The starting design is a nanobody of 116 residues that has no well-defined way of sitting on its target, a UPF0033 domain-containing protein from Pseudomonadota. Every structure and every change in binding described here comes from prediction, not measurement.

The target sequence: MADLTIDAKGTNCPIPILKAKKAITTLPKGAVLEILATDPGALPDFQAFCRSTGNTLLEHEETAGTYRFLIKHTSA

The starting nanobody: QLQLVESGGGLVQAGGSLRLSCTASGSTDAMGWFRQGPGKEREFVAYIAERYDFIYYADSVKGRFTISRDNAKNTLYLQMNSLKSEDTAVYYCAALESYDSNDLVWGKGTRVTVSS

Backbone model:
């Protein structure tokens, strides 16, 4: 279950990543952020985001052009 | 009204270098560069968040371009090295005034032409 959901559908790179960066910093460590996006590059972008920031991509899925990411706040 | 003014564009030979600047008239949460080549849609180049904890590059420019910001001058830079003909474009400075915004503020653009 996500502690916060951010709707970034209809926006393109880099806006979904920037919204995720801001949102994760507002959550306590261990909390889960959900991001919704429609940019086809979203999966590799969020994989890179999690690797570079130290957050954990718990799961991702795509349904009908909408990508859903669950990211756990594990950054230092 | 936030205003962005780009400079530094010009004609450069392939393999050369060029440095673009963008001065913002007010505070921003993030700034970056986009470009639009002839007959193409505008594409993302690079972005930097206010705290410099997060810098993000398009794959096509990674390792060749470096984004940076001088907070004292409220100025964004793009150092472009190893330029290729496909880098020919109008380069636009863009800023996100607030992370809550869904839209970018755009500059007027500066033209970069890379000759072979």
């Amino acid at each position: 279950m996500a502690d916060l959901t951010i709707d970034a559908k209809g926006t393109n790179c880099p806006i979904p990543i920037l919204k995720a960066k801001k949102a994760i910093t507002t959550l306590p460590k261990g909390a889960v952020l959900e991001i919704l996006a429609t940019d086809p590059g979203a999966l590799p972008d969020f994989q890179a985001f999690c690797r570079s920031t130290g957050n954990t991509l718990l799961e991702h899925e795509e349904t009908a052009g909408t990508y859903r990411f669950l990211i756990k706040h594990t950054s230092a | 009204q936030l205003q962005l003014v780009e400079s530094g564009g010009g004609l450069v030979q392939a393999g050369g270098s060029l440095r673009l600047s963008c001065t913002a008239s007010g505070s921003t949460d993030a700034m970056g560069w986009f470009r639009q080549g002839p007959g193409k849609e505008r594409e993302f180049v690079a972005y930097i968040a206010e705290r410099y904890d997060f810098i993000y590059y398009a794959d096509s420019v990674k390792g060749r371009f470096t984004i940076s910001r001088d907070n004292a001058k409220n100025t964004l830079y793009l150092q472009m090295n190893s330029l290729k003909s496909e880098d020919t474009a109008v380069y636009y400075c863009a800023a996100l005034e607030s992370y809550d915004s869904n839209d970018l503020v755009w500059g007027k653009g500066t033209r970069v032409t890379v000759s072979s």

Residues are numbered sequentially along each chain, not by an antibody scheme. Each trial mutates the parent, meaning the best design so far, and is compared with it.

What happens with R51→I, in the binder's CDR2 loop? The mutation is computed to be about neutral. A long, positively charged side chain becomes a branched hydrocarbon, but neither version settles on the target, so there are no contacts to compare. The starting design remains the parent.

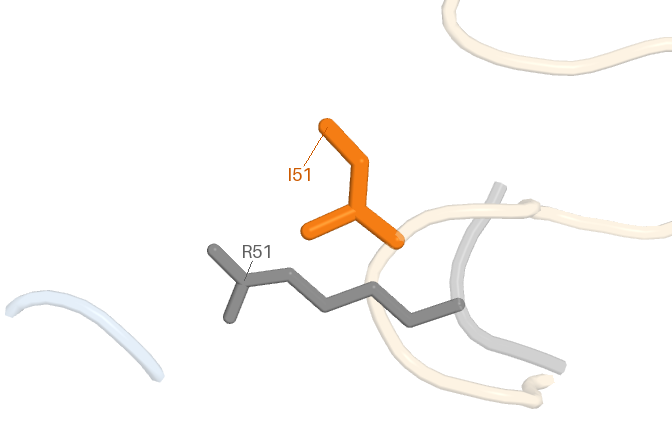
R51→I, with the parent overlaid on the variant's pose, the old side chain gray and the new one orange; target residues, blue in the close-ups, are too distant to appear here. Throughout, dashed lines are the polar contacts of just the one model drawn; the text goes by what most predictions agree on, which may be fewer bonds.

What about adding a negative charge to CDR3 with S101→E? Predicted binding is essentially unchanged. In the variant, E101 has a backbone hydrogen bond with the target's K19, but no salt bridge appears. A modelled contact need not bring an advantage, and the mutation is not kept.

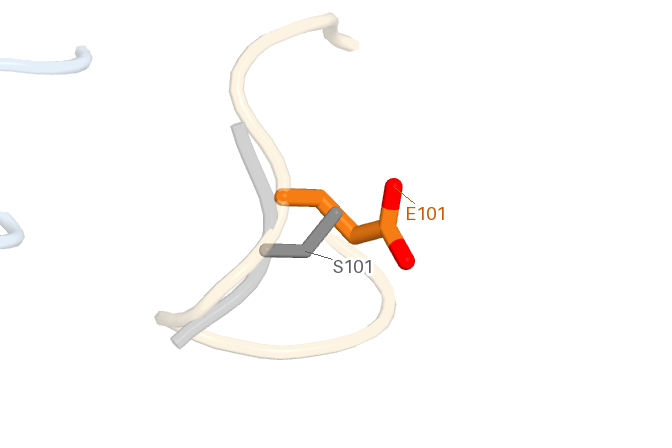
S101→E, with no target residue near enough to be drawn.

How does the binder respond to Y56→R + Y99→D? The pair is computed to be unfavorable. Two aromatic residues, one just past CDR2 and one in CDR3, become charged. With no dependable pose before or after, contacts cannot explain the loss, and neither mutation can be singled out.

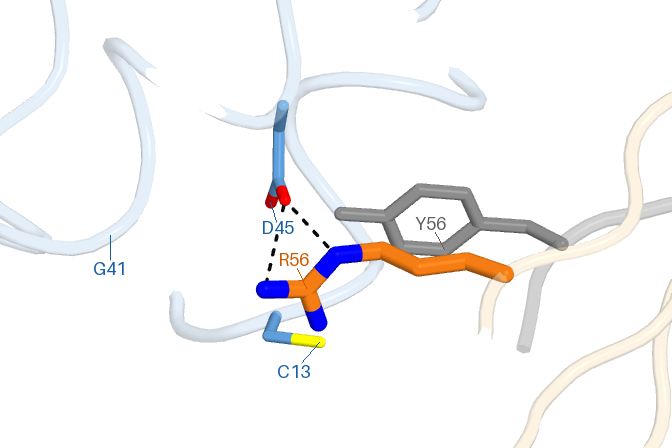
Y56→R, shown with the target's C13, G41 and D45.

And L104→T, near the end of CDR3? This is computed to be unfavorable too. Threonine is shorter and more polar than leucine, so it may offer less surface to bury, but that is a guess while the binder's placement stays uncertain.

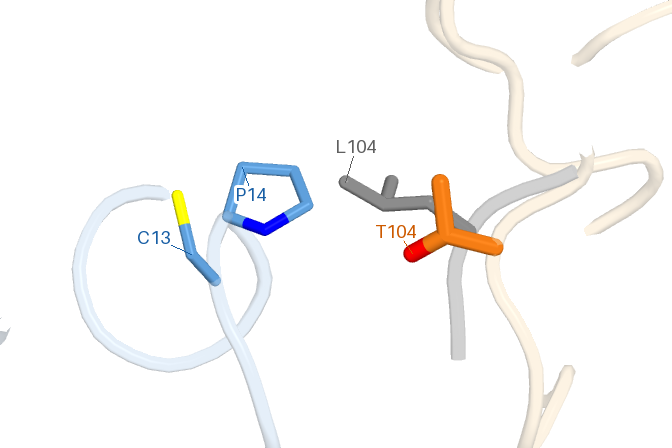
L104→T near the target's C13 and P14, with the parent overlaid on the variant's pose.

Suppose CDR2 and CDR3 each give up a ring, in F54→I + Y99→Q? The computed effect is unfavorable. Isoleucine keeps the first position hydrophobic and glutamine can still form hydrogen bonds, though neither has a flat aromatic face. The variant finds no clear pose, which leaves the cause open.

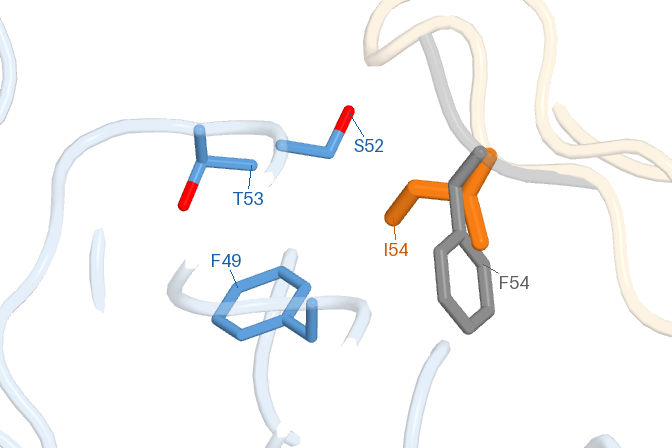
F54→I beside the target's F49, S52 and T53, with the parent overlaid on the variant's pose.

What if CDR3 gains a ring instead, through L96→W? That is also computed to be unfavorable. Tryptophan is much bulkier than leucine and may be harder to accommodate, although there are no reliable contacts to check this against.

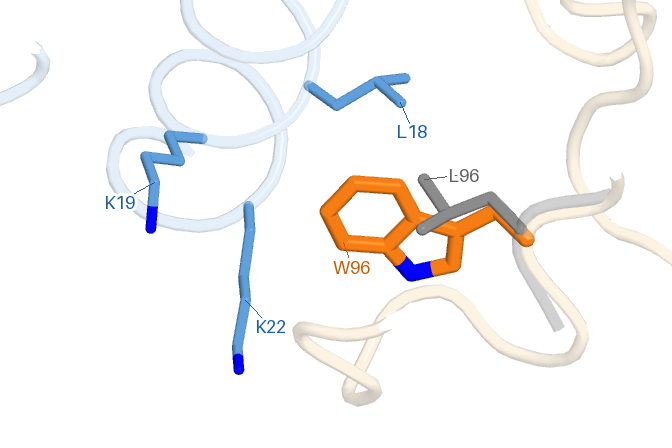
L96→W with the target's L18, K19 and K22, the parent superimposed on the variant's pose.

Where does S101→N + L104→A, both in CDR3, take the design? Together they are computed to be unfavorable, and the binder's placement is still unresolved. Both trials that shorten its L104 have lost ground, which suggests that the leucine is useful, but here the asparagine could also be responsible.

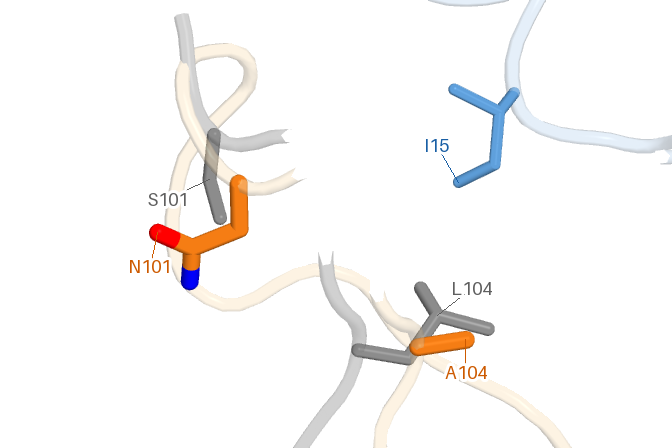
S101→N + L104→A, shown with the target's I15.

What comes of changing two CDR2 neighbors at once, R51→I + Y52→D? The combination is computed to be strongly favorable, and it becomes the parent. The nanobody now takes a definite pose. Its I51 rests against K21, K22 and T25 on a target helix, while its D52 both touches that same K21 and forms a salt bridge with it.

A lysine has a hydrocarbon stem and a charged tip, so a hydrophobic residue beside an acidic one plausibly suits both parts. Since R51→I alone made no real difference, the gain appears to need Y52→D. This trial cannot say whether the aspartate would be enough by itself.

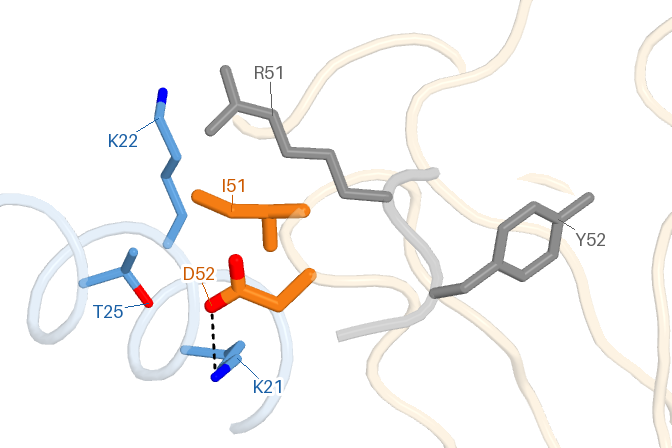
R51→I + Y52→D with the target's K21, K22 and T25, the earlier binder overlaid on the new pose.

On this new parent, what does Y99→W do in CDR3? It is computed to be unfavorable. Like the tyrosine, the tryptophan lies against the target's L18 and K22 and has a backbone hydrogen bond with K19. Elsewhere, however, the binder's I51 loses touch with the target's K21. The larger ring may disturb the fit of CDR2 along the same helix.

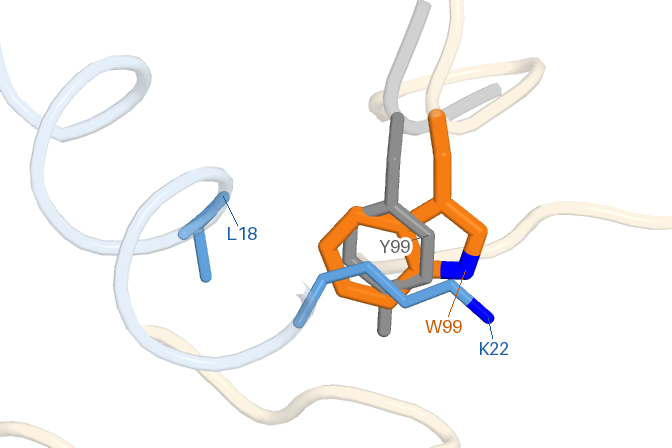
Y99→W beside the target's L18 and K22.

How about A30→M, at the end of CDR1? The mutation is computed to be strongly unfavorable. In the parent, the small alanine sits against the target's L18; with methionine, the binder no longer has a dependable pose. A likely reading is that this spot leaves little room for a long side chain.

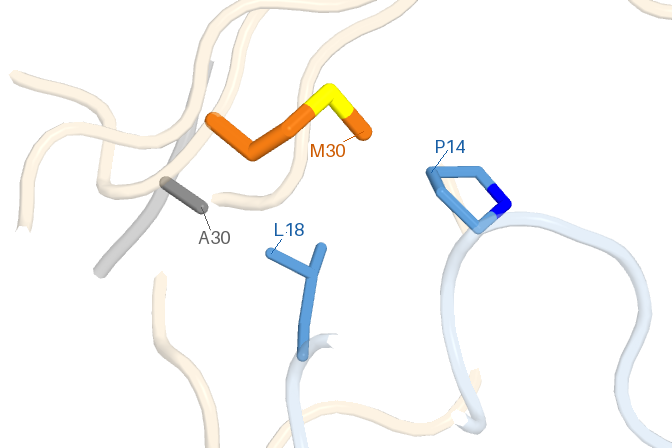
A30→M, shown with the target's P14 and L18.

What does methionine do on the strand leading into CDR2, as Y47→M? Here it is computed to be favorable, and the mutation is carried forward. Both side chains contact the target's P14 and L18, so the partners alone do not explain the gain. Perhaps a flexible, nonpolar chain follows that hydrophobic surface better than a rigid ring with a hydroxyl group.

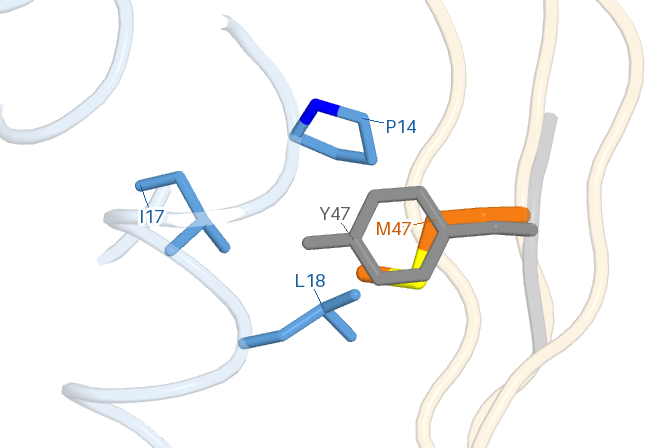
Y47→M with the target's P14, I17 and L18.

What follows from placing a positive charge in CDR3 with L104→R? The computed result is strongly unfavorable. The leucine lies against the target's I15, whereas the arginine only grazes the target's C13 and P14. Other contacts go as well: the binder's A30 and L96 both part from the target's L18, and its I51 from the target's K21. Together with the earlier losses on shortening this residue, this suggests that the position needs a nonpolar side chain of about leucine's size.

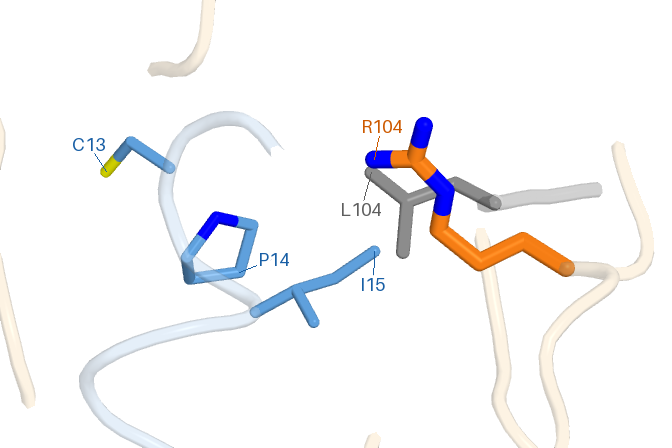
L104→R near the target's C13, P14 and I15.

And a positive charge just past CDR2, with Y56→K? This one is computed to be favorable and joins the parent. The tyrosine makes a hydrogen bond to the target's D45 and leans on the target's A48. Lysine trades both for a salt bridge with D45, and pairing opposite charges is presumably worth more here. Arginine at this position was part of an unfavorable trial, but it came with Y99→D on a parent lacking a settled pose, so it was no clean test of charge.

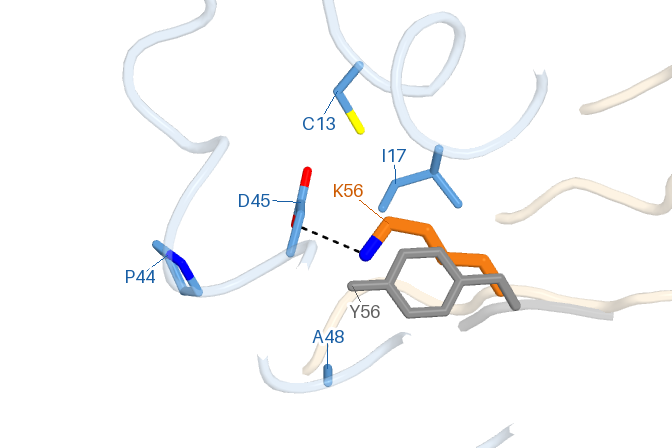
Y56→K among the target's C13, I17, P44, D45 and A48.

With that lysine in place, what happens when M47→Y restores the original residue? The reversal is computed to be strongly unfavorable. Once again either side chain touches the target's P14 and L18, so the contacts offer no explanation. Still, the predicted preference for methionine now holds in two backgrounds, with either tyrosine or lysine at binder position 56.

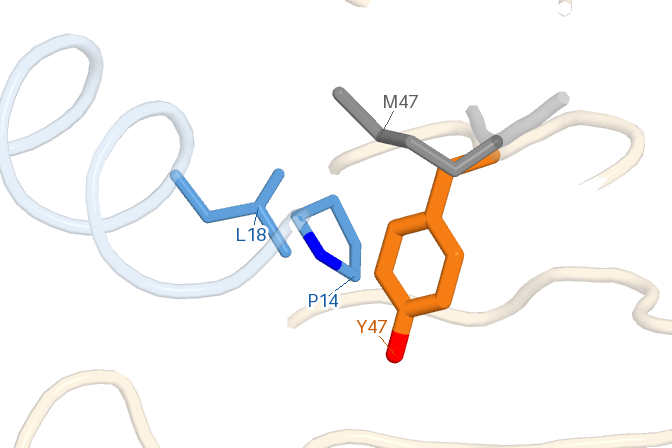
M47→Y beside the target's P14 and L18.

How does CDR3 take L96→V + N102→F? The pair is computed to be strongly unfavorable, and the pose becomes uncertain. In the parent, L96 nestles against the target's I15 and L18, while N102 touches the target's T11 and hydrogen-bonds to its K19. Valine may not reach as far, and a phenylalanine side chain cannot make that kind of bond. Either change, or both, could account for the loss.

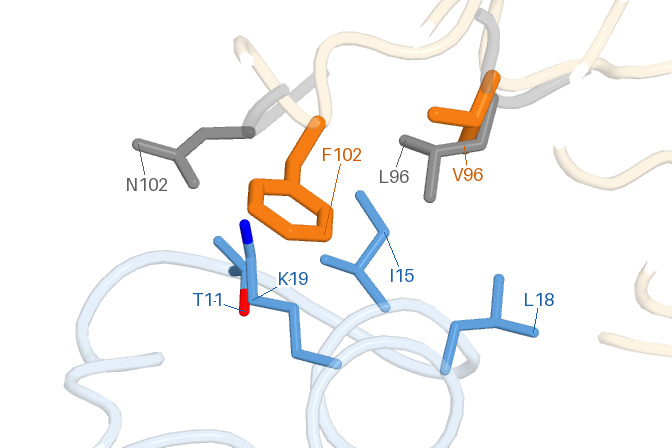
L96→V + N102→F with the target's T11, I15, L18 and K19, the variant overlaid on the parent's pose.

What if I51→N puts a polar residue of similar size into CDR2? It is computed to be strongly unfavorable. Isoleucine spans the target's K21, K22 and T25, but asparagine holds no consistent contact. The binder's D52 also loses the target's K21, salt bridge included, and that lysine instead touches the binder's A49 and pairs with its D53. Meanwhile the binder's F54 exchanges the target's T53 for S52.

The loop seems to shift, and the replacement salt bridge does not make up for it. So isoleucine, neutral when first tried alone, matters in this setting, perhaps because it holds its neighbors in position.

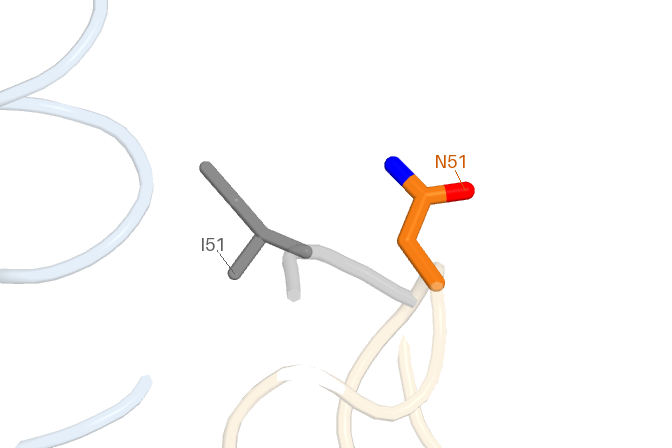
I51→N, with the parent overlaid on the variant's pose and no target residue within drawing range.

What is the effect of two small, branched side chains in and beside CDR2, F54→V + K56→T? They are computed to be strongly unfavorable. The parent's F54 fits among the target's I17, K21, F49 and T53, and its K56 pairs with the target's D45. The variant has no trustworthy pose. Valine probably fills less of that space and threonine has no charge to offer, but the trial does not separate the two effects.

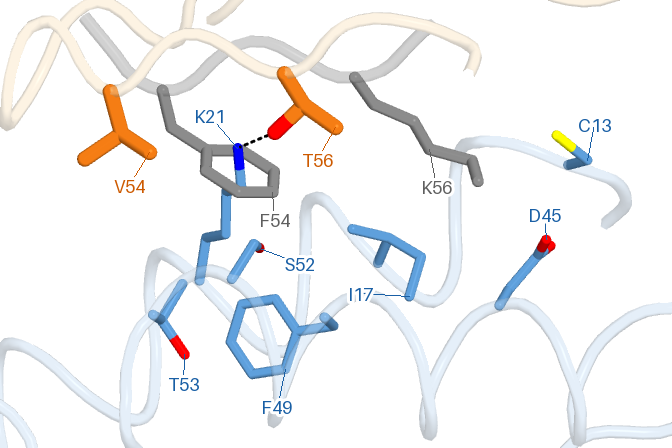
F54→V + K56→T with the target's C13, I17, K21, D45, F49, S52 and T53.

The best design overall therefore carries Y47→M + R51→I + Y52→D + Y56→K. It is computed to be far more favorable than the start, and its interface is predicted with confidence.

Its sequence: QLQLVESGGGLVQAGGSLRLSCTASGSTDAMGWFRQGPGKEREFVAMIAEIDDFIKYADSVKGRFTISRDNAKNTLYLQMNSLKSEDTAVYYCAALESYDSNDLVWGKGTRVTVSS

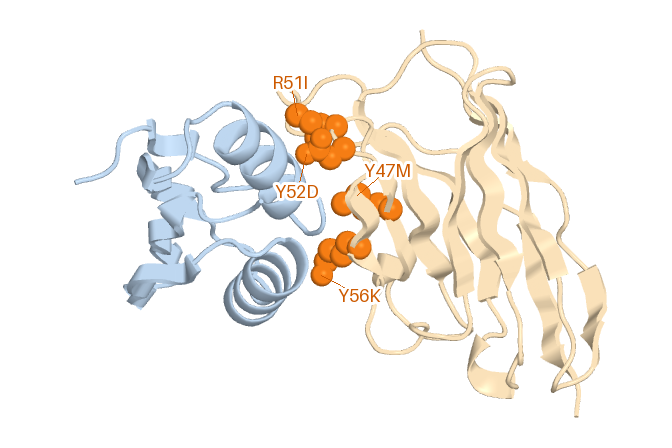
The whole final complex, with the target pale blue, the binder pale orange and the side chains that differ from the start as orange spheres.

What, then, does this target want from a binder? The predictions favor nonpolar cover for the target's C13, P14, I15 and L18, where a loop runs into a helix. The binder supplies it with a small A30, a flexible M47 and the leucines L96 and L104, along with framework residues F34 and F44, which no trial varies. Its aromatic F54 reaches a neighboring patch around the target's I17 and F49.

Around that center, the predictions favor partners for the target's charged residues. A hydrophobic side chain at binder position 51 lies along the target's K21 and K22, an acid at binder position 52 pairs with that K21, and a lysine at binder position 56 pairs with the target's D45. In CDR3, Y99 covers the target's L18 and K22 and joins the binder's S101 and N102 in hydrogen bonding to the target's K19.

On the binder, the predictions disfavor extra bulk at positions 30, 96 and 99, tyrosine at 47, a polar residue in place of I51, and a polar or charged one at 104. They also argue for leaving F54 and N102 alone, though less firmly, since those residues change only in company with another mutation.